Side-chain swaps in a nanobody against a Caballeronia twin-arginine translocation signal domain-containing protein

Target sequence: MRHARREFLAGASLAAAGAWALPPASMPGDVDSDHDRSRLTVVVDESLADSRAFALRARMQGARIVPSRNEIGMLWFERLLPAASRGDALAGLTSHADAFLLTRFALASGMRVTRRPLGAHALVAWRIERDA

Starting nanobody: QVQLQESGGGLVQPGGSLRLSCAASGFTFSSAAMYWVRQAPEKGLEWVSTITNNGGDTYYKESVKGRFTVSRDNAKNTLYLQMNSLKPEDAAQYYCATVLTDSSGNPTTYRGQGTQVTVSS

Computed backbone of the complex, before any changes:
Amino acid sequence: MRHARREFLAGASLAAAGAWALPPASMPGDVDSDHDRSRLTVVVDESLADSRAFALRARMQGARIVPSRNEIGMLWFERLLPAASRGDALAGLTSHADAFLLTRFALASGMRVTRRPLGAHALVAWRIERDA
Amino acid sequence: QVQLQESGGGLVQPGGSLRLSCAASGFTFSSAAMYWVRQAPEKGLEWVSTITNNGGDTYYKESVKGRFTVSRDNAKNTLYLQMNSLKPEDAAQYYCATVLTDSSGNPTTYRGQGTQVTVSS
């Protein structure tokens, strides 16, 4: 039992350690009436189990999920910019290379970026939001 | 009002070269990353290249690496794309673009009218 709990926590630790990048869950009855709470769009790298687990957590909180199947520049222009233009926050748990490029594009667009490398696999949790 | 005006397109043979320019006004050009994107008739909008505000970092779509070079002259508020070894698949309307925050803090994409690149066999 203790080993199973330890293995379960270790097996989900990167997705849980990255959860700071997700906004707090909305209160029931306040979801669409709270002007301070943006909708969330989350990038998933479907080749990475930890990214899929992170995205599942976000989807259970109501986030839109966008796969990173295209080149990073196309992902930014075709999927992420429209979401951010609606006021969405953006987040992900992805490779270092993807996180670097996406957050670099966001900074160049005047948005606020927070990122933290996680684990020995060089995964990065990141959050992009407007910087009013 | 943000204005972007592309120029330098035209008809070129495969293997040829063109240099595109984009004149920018209505925003602080030296503070903004700039982008080249393109659109062929039967395809959606396709990212080509990105350059940071100071020109220190450049990024390219894989299929154009080694053939295209993006650059900028912040003193002239001008963005450039040098296109060498052009292929028929490079034929498209080329746009320069930037992303700036609006008064609500939301990012908004601005593009020019584009310039046509045609590669004839």
């Amino acid at each position: 039992m203790r080993h199973a709990r330890r293995e379960f926590l270790a097996g989900a630790s990167l997705a849980a350690a990255g959860a700071w990048a997700l906004p707090p869950a909305s209160m029931p009855g306040d979801v669409d009436s709270d002007h301070d709470r943006s909708r969330l769009t989350v990038v998933v790298d479907e080749s990475l189990a930890d990214s899929r687990a992170f995205a599942l957590r976000a989807r259970m909180q109501g986030a839109r999920i966008v796969p990173s199947r295209n080149e990073i520049g196309m992902l930014w222009f075709e999927r992420l910019l429209p979401a951010a233009s609606r006021g969405d926050a953006l987040a992900g748990l992805t490779s270092h290379a993807d996180a670097f490029l996406l957050t670099r594009f966001a900074l160049a667009s005047g948005m606020r970026v927070t990122r933290r490398p996680l684990g020995a696999h060089a995964l990065v949790a990141w959050r992009i939001e407007r910087d009013a | 009002q943000v204005q972007l005006q592309e120029s330098g397109g035209g008809l070129v043979q495969p293997g040829g070269s063109l240099r595109l320019s984009c004149a920018a006004s209505g925003f602080t050009f030296s503070s903004a990353a700039m982008y080249w994107v393109r659109q062929a008739p039967e395809k959606g909008l396709e990212w080509v290249s990105t350059i940071t505000n100071n020109g220190g970092d450049t990024y390219y779509k894989e299929s154009v690496k080694g053939r295209f070079t993006v650059s900028r002259d912040n003193a002239k508020n001008t963005l450039y794309l040098q296109m060498n070894s052009l292929k028929p698949e490079d034929a498209a309307q080329y746009y320069c673009a930037t992303v700036l925050t609006d008064s609500s803090g939301n990012p908004t994409t601005y593009r020019g009218q584009g310039t046509q690149v045609t590669v004839s066999s």

The site on this Caballeronia protein consisted mainly of two helical stretches, G73 to S85 and L101 to S109, bordered by loop residues including E71, M111 and the C-terminal R130 to A132. In the starting design, binder Y35, V37, W47 and T109 gathered around target F77. The binder's CDR2 faced target L101, R104 and F105, while CDR3 reached across target L81 and S85 toward R130. Residues are numbered sequentially along each chain, without an antibody numbering scheme.

All structures and binding effects described here were computed, not measured. Each candidate carried one swap and was compared with the baseline, meaning the best design up to that point.

The first candidate carried Y35V, which replaced a CDR1 tyrosine lying against target F77. Predicted binding was weaker, and the tyrosine was kept. The complex could not be modelled reliably, so the valine had no contacts to interpret. It may have been too short to reach the surface covered by the aromatic ring.

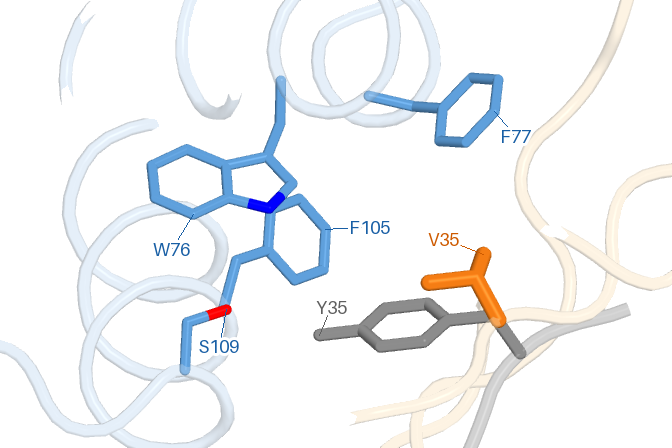
Y35V is shown near target W76, F77, F105 and S109, with the old side chain in gray, the new one in orange and target residues in blue. Here and below, any dashes link polar atoms that lie close in one sampled model; some don't hold up in repeat predictions, and the text doesn't count them.

T52V changed a CDR2 threonine that only grazed target R104. The result was a large predicted gain, and this candidate became the baseline. V52 rested against target F105. Elsewhere, binder Y35 gained contact with target W76 and binder W47 gained a backbone hydrogen bond to target E78, while binder P107 lost contact with target L81. Valine resembles threonine in shape but has a methyl in place of the hydroxyl, which probably suited the nonpolar ring of F105.

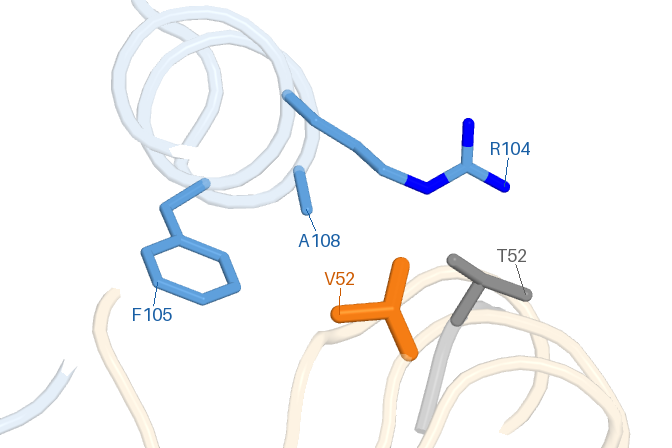
T52V is shown with target R104, F105 and A108.

In CDR3, G105E replaced a glycine that lightly touched target R130 and D131. The candidate was predicted to bind far worse and was set aside. No dependable pose emerged to explain this, although the loop may need the backbone flexibility of glycine.

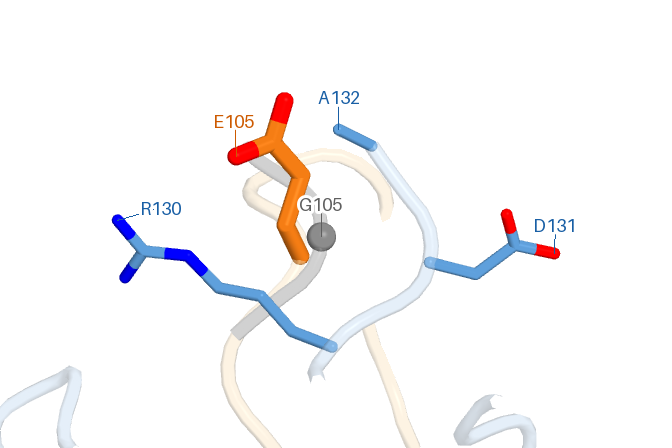
G105E is shown beside target R130, D131 and A132.

V52A shortened the newly introduced valine that lay against target F105. The predicted effect was negative, so V52 stayed. Alanine made no consistent contact with the target, and the hydrogen bond from binder W47 to target E78 disappeared. Together with T52V, this suggested that the position needed both nonpolar character and enough bulk to reach F105.

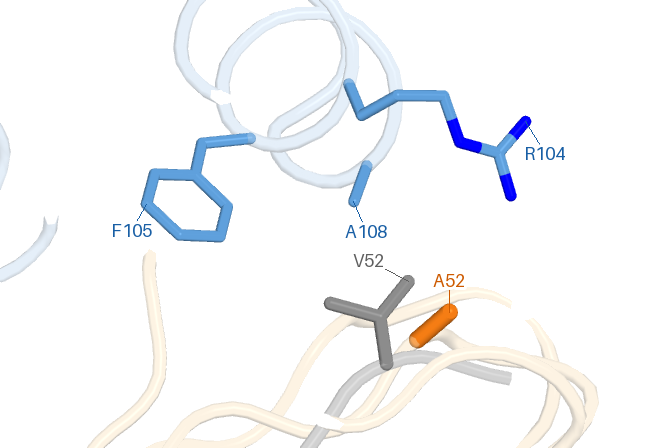
V52A is shown with target R104, F105 and A108.

P107V altered a CDR3 proline that contacted target A84, S85 and M111 and made a backbone hydrogen bond to S85. This candidate was expected to be a stronger binder, and the swap joined T52V in the baseline. Valine retained the hydrogen bond and the M111 contact. New backbone hydrogen bonds linked binder T101 to target S109 and binder G105 to target R130. Removing the constraint of the proline ring may have let the loop settle more closely onto the target.

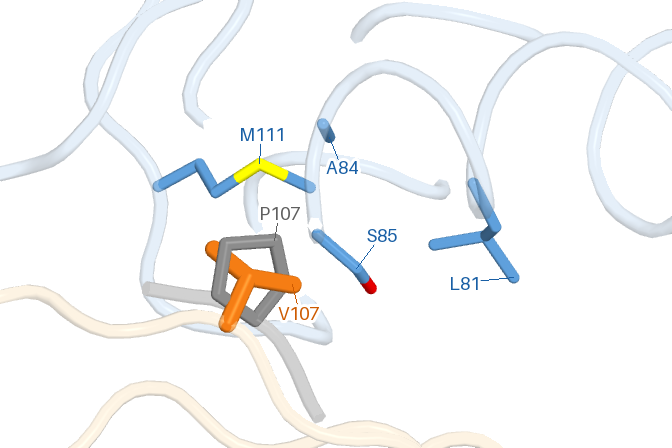
P107V is shown among target L81, A84, S85 and M111.

Further along CDR3, T109I replaced a threonine in contact with target F77. Predicted binding was stronger, and the swap was carried forward. I109 lay against target L81, and binder V107 gained packing against target S85, although binder G105 lost its hydrogen bond to target R130. The larger, wholly nonpolar side chain probably matched this hydrophobic helix face better.

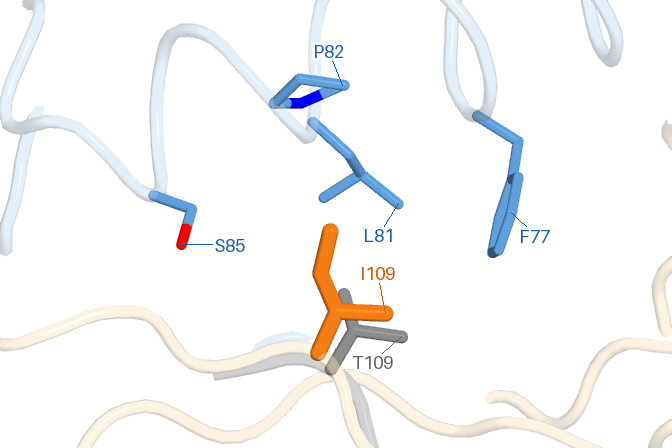
T109I is shown with target F77, L81, P82 and S85.

T50S removed a methyl group from a CDR2 threonine at the edge of target F105. Predicted binding was essentially unchanged, and the baseline remained T52V/P107V/T109I. S50 contacted F105, as did binder A33 and Y35, and binder V52 reached target R104. These added contacts brought no evident benefit, suggesting that either small hydroxyl side chain was acceptable.

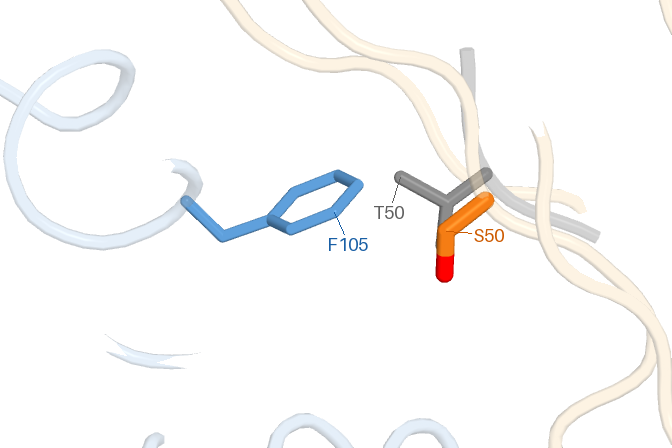
T50S is shown next to target F105.

N106D placed a negative charge on a CDR3 position whose asparagine only brushed target R130. The predicted effect was neutral, and the swap was not adopted. D106 formed a salt bridge with R130, and binder T101 gained a hydrogen bond to the backbone of target G110. The attraction between the charges may have done little more than repay the cost of displacing their surrounding water.

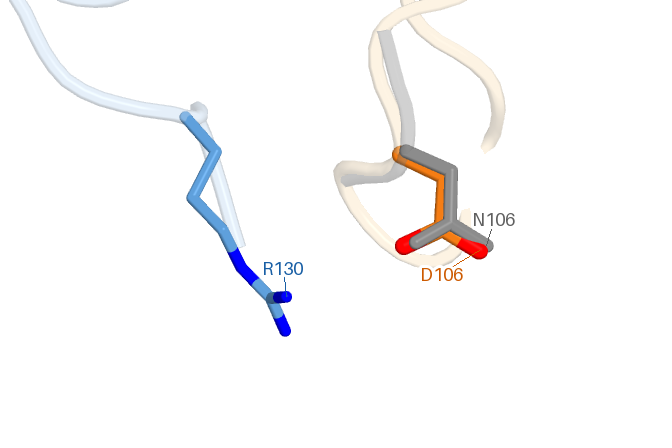
N106D is shown next to target R130.

I109K put a long, charged side chain in place of the isoleucine resting on target L81. It produced a predicted loss, and I109 was retained. The lysine contacted target F77 and P82 and formed both a salt bridge with target E78 and a hydrogen bond to its backbone. However, the binder shifted. Its V37 and W47 left target F77, gaining contact with target M74 and F105 respectively, and W47 lost its hydrogen bond to E78. The new polar contacts apparently did not compensate for the disturbed hydrophobic center.

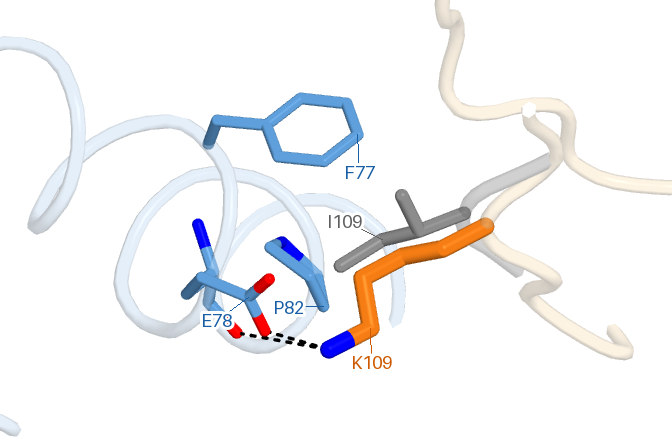
I109K is shown with target F77, E78 and P82, with the old binder laid onto the new pose.

V99R changed a CDR3 valine seated against target L81 and S109. This candidate was expected to be a much weaker binder and was dropped. Its position on the target could not be established with confidence. A plausible reason is that a compact, largely nonpolar site could not accommodate the length and charge of arginine.

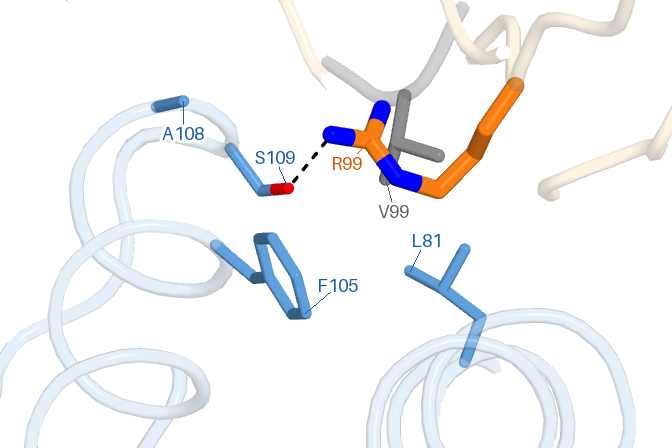
V99R is shown among target L81, F105, A108 and S109.

A32S added a hydroxyl to a CDR1 alanine in marginal contact with target A108. There was no appreciable predicted gain or loss, so alanine stayed. Serine made the same glancing contact, consistent with a peripheral position that tolerated a small change.

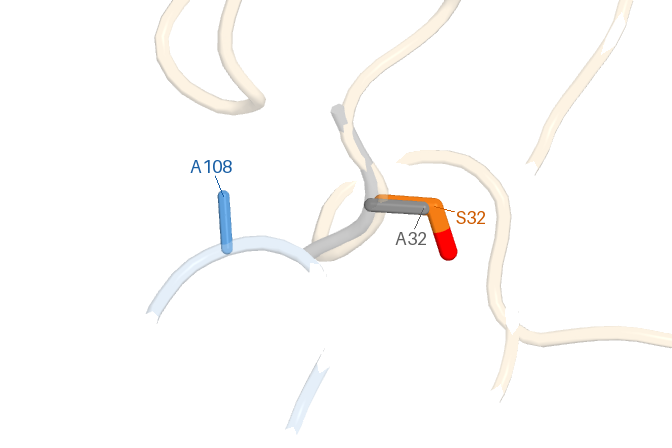
A32S is shown beside target A108.

G105E was then tried on the T52V/P107V/T109I baseline, where the glycine skimmed target R130, D131 and A132. Predicted binding was again far weaker, and glycine was kept. This time a pose was available, with E105 against D131 and A132. Glutamate may have been repelled by the acidic D131 and the nearby chain end, or it may have strained the loop.

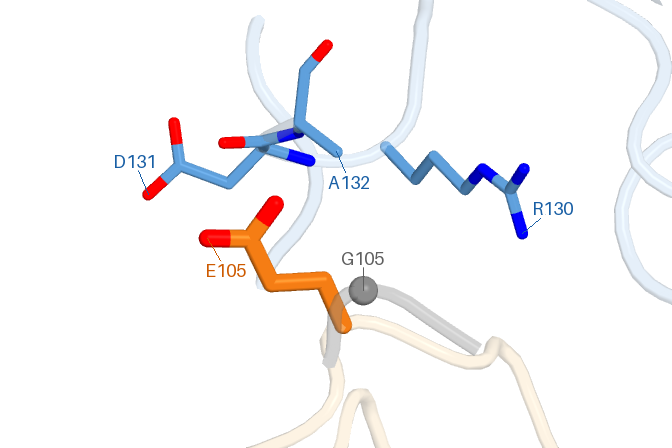
G105E is shown on the later baseline with target R130, D131 and A132.

Y35W enlarged the CDR1 tyrosine, which by now contacted target W76 and F77 and formed a hydrogen bond to W76. The predicted effect was strongly negative, and the baseline stood. Tryptophan touched both residues but lacked the hydrogen bond. Despite some new packing elsewhere, binder W47 lost its contact with F77 and its hydrogen bond to target E78. Since valine had also fared worse, the site seemed to favor the particular size of tyrosine, and perhaps its hydroxyl.

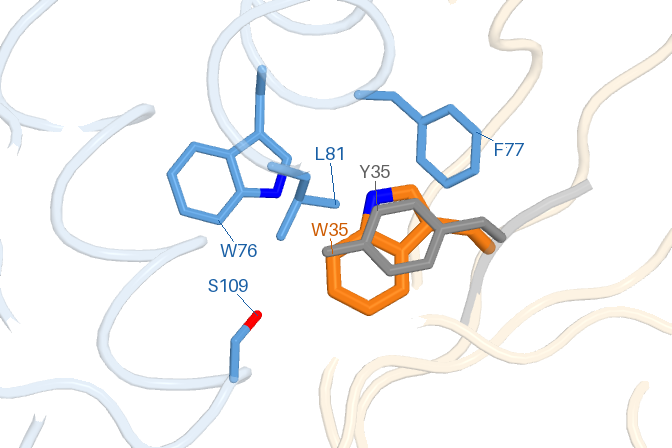
Y35W is shown with target W76, F77, L81 and S109.

V107F introduced an aromatic ring where valine contacted target A84, S85 and M111 and made a backbone hydrogen bond to S85. A large predicted loss followed, and valine remained. F107 kept the hydrogen bond and the A84 and M111 contacts and reached target R130, to which binder N106 gained a hydrogen bond. Packing against S85 was lost, as was that of binder T101 against target G110. The ring may have crowded the loop, although these modest changes did not fully explain the size of the loss.

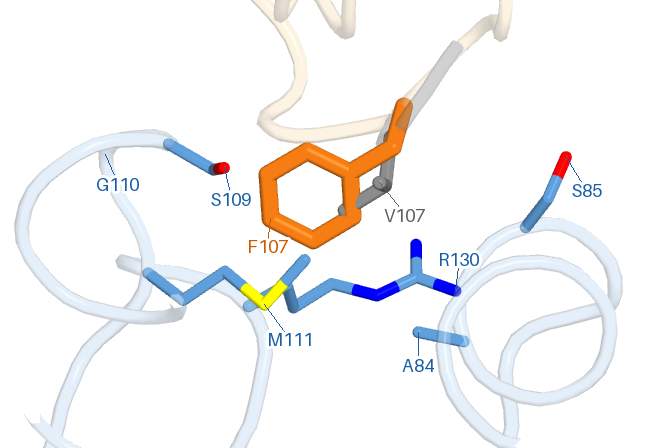
V107F is shown among target A84, S85, S109, G110, M111 and R130.

D57Y replaced a CDR2 aspartate that lay against target R104 and formed a salt bridge with it. The candidate was predicted to bind worse and was not kept. Tyrosine still touched R104 but could not pair with its charge, which probably accounted for the difference.

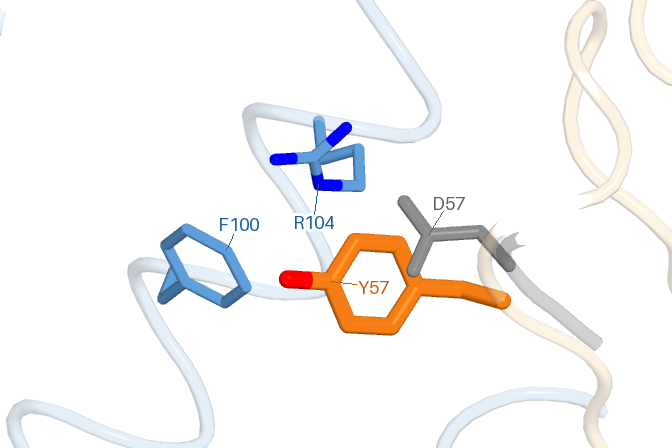
D57Y is shown with target F100 and R104.

The best design overall was T52V/P107V/T109I. It was predicted to bind far better than the starting nanobody, and its interface was modelled with confidence.

Final nanobody: QVQLQESGGGLVQPGGSLRLSCAASGFTFSSAAMYWVRQAPEKGLEWVSTIVNNGGDTYYKESVKGRFTVSRDNAKNTLYLQMNSLKPEDAAQYYCATVLTDSSGNVTIYRGQGTQVTVSS

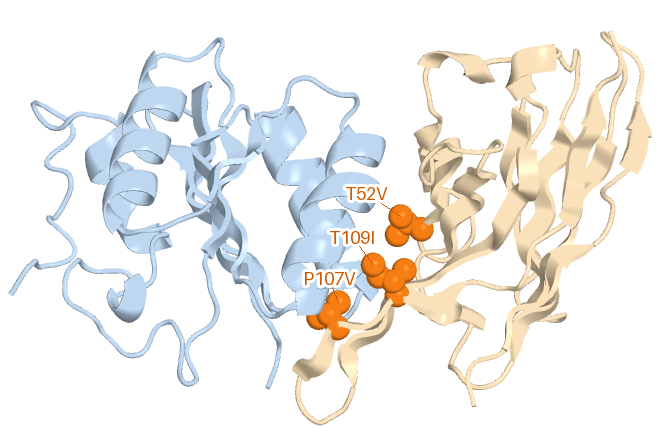
The final complex is shown with the target in pale blue, the binder in pale orange and the side chains changed by T52V/P107V/T109I as orange spheres.

Taken together, the predictions favored a binder that covered the target's hydrophobic helix faces with closely fitting side chains. Binder Y35, V37, W47 and A97 surrounded target F77, with tyrosine preferred at position 35, and binder Y59 covered target L101 and F105. Medium-sized, branched, nonpolar residues were favored at four binder positions: V52 against target F105, V99 and I109 against target L81, and V107 against target A84, S85 and M111. At the rim, the predictions favored keeping the acidic binder D57 opposite target R104 and glycine at binder position 105. They argued against lysine at binder position 109, arginine at 99, glutamate at 105, larger aromatic rings at 35 or 107, and smaller side chains at 35 or 52. Extra contacts or a new salt bridge were not by themselves enough for a predicted gain.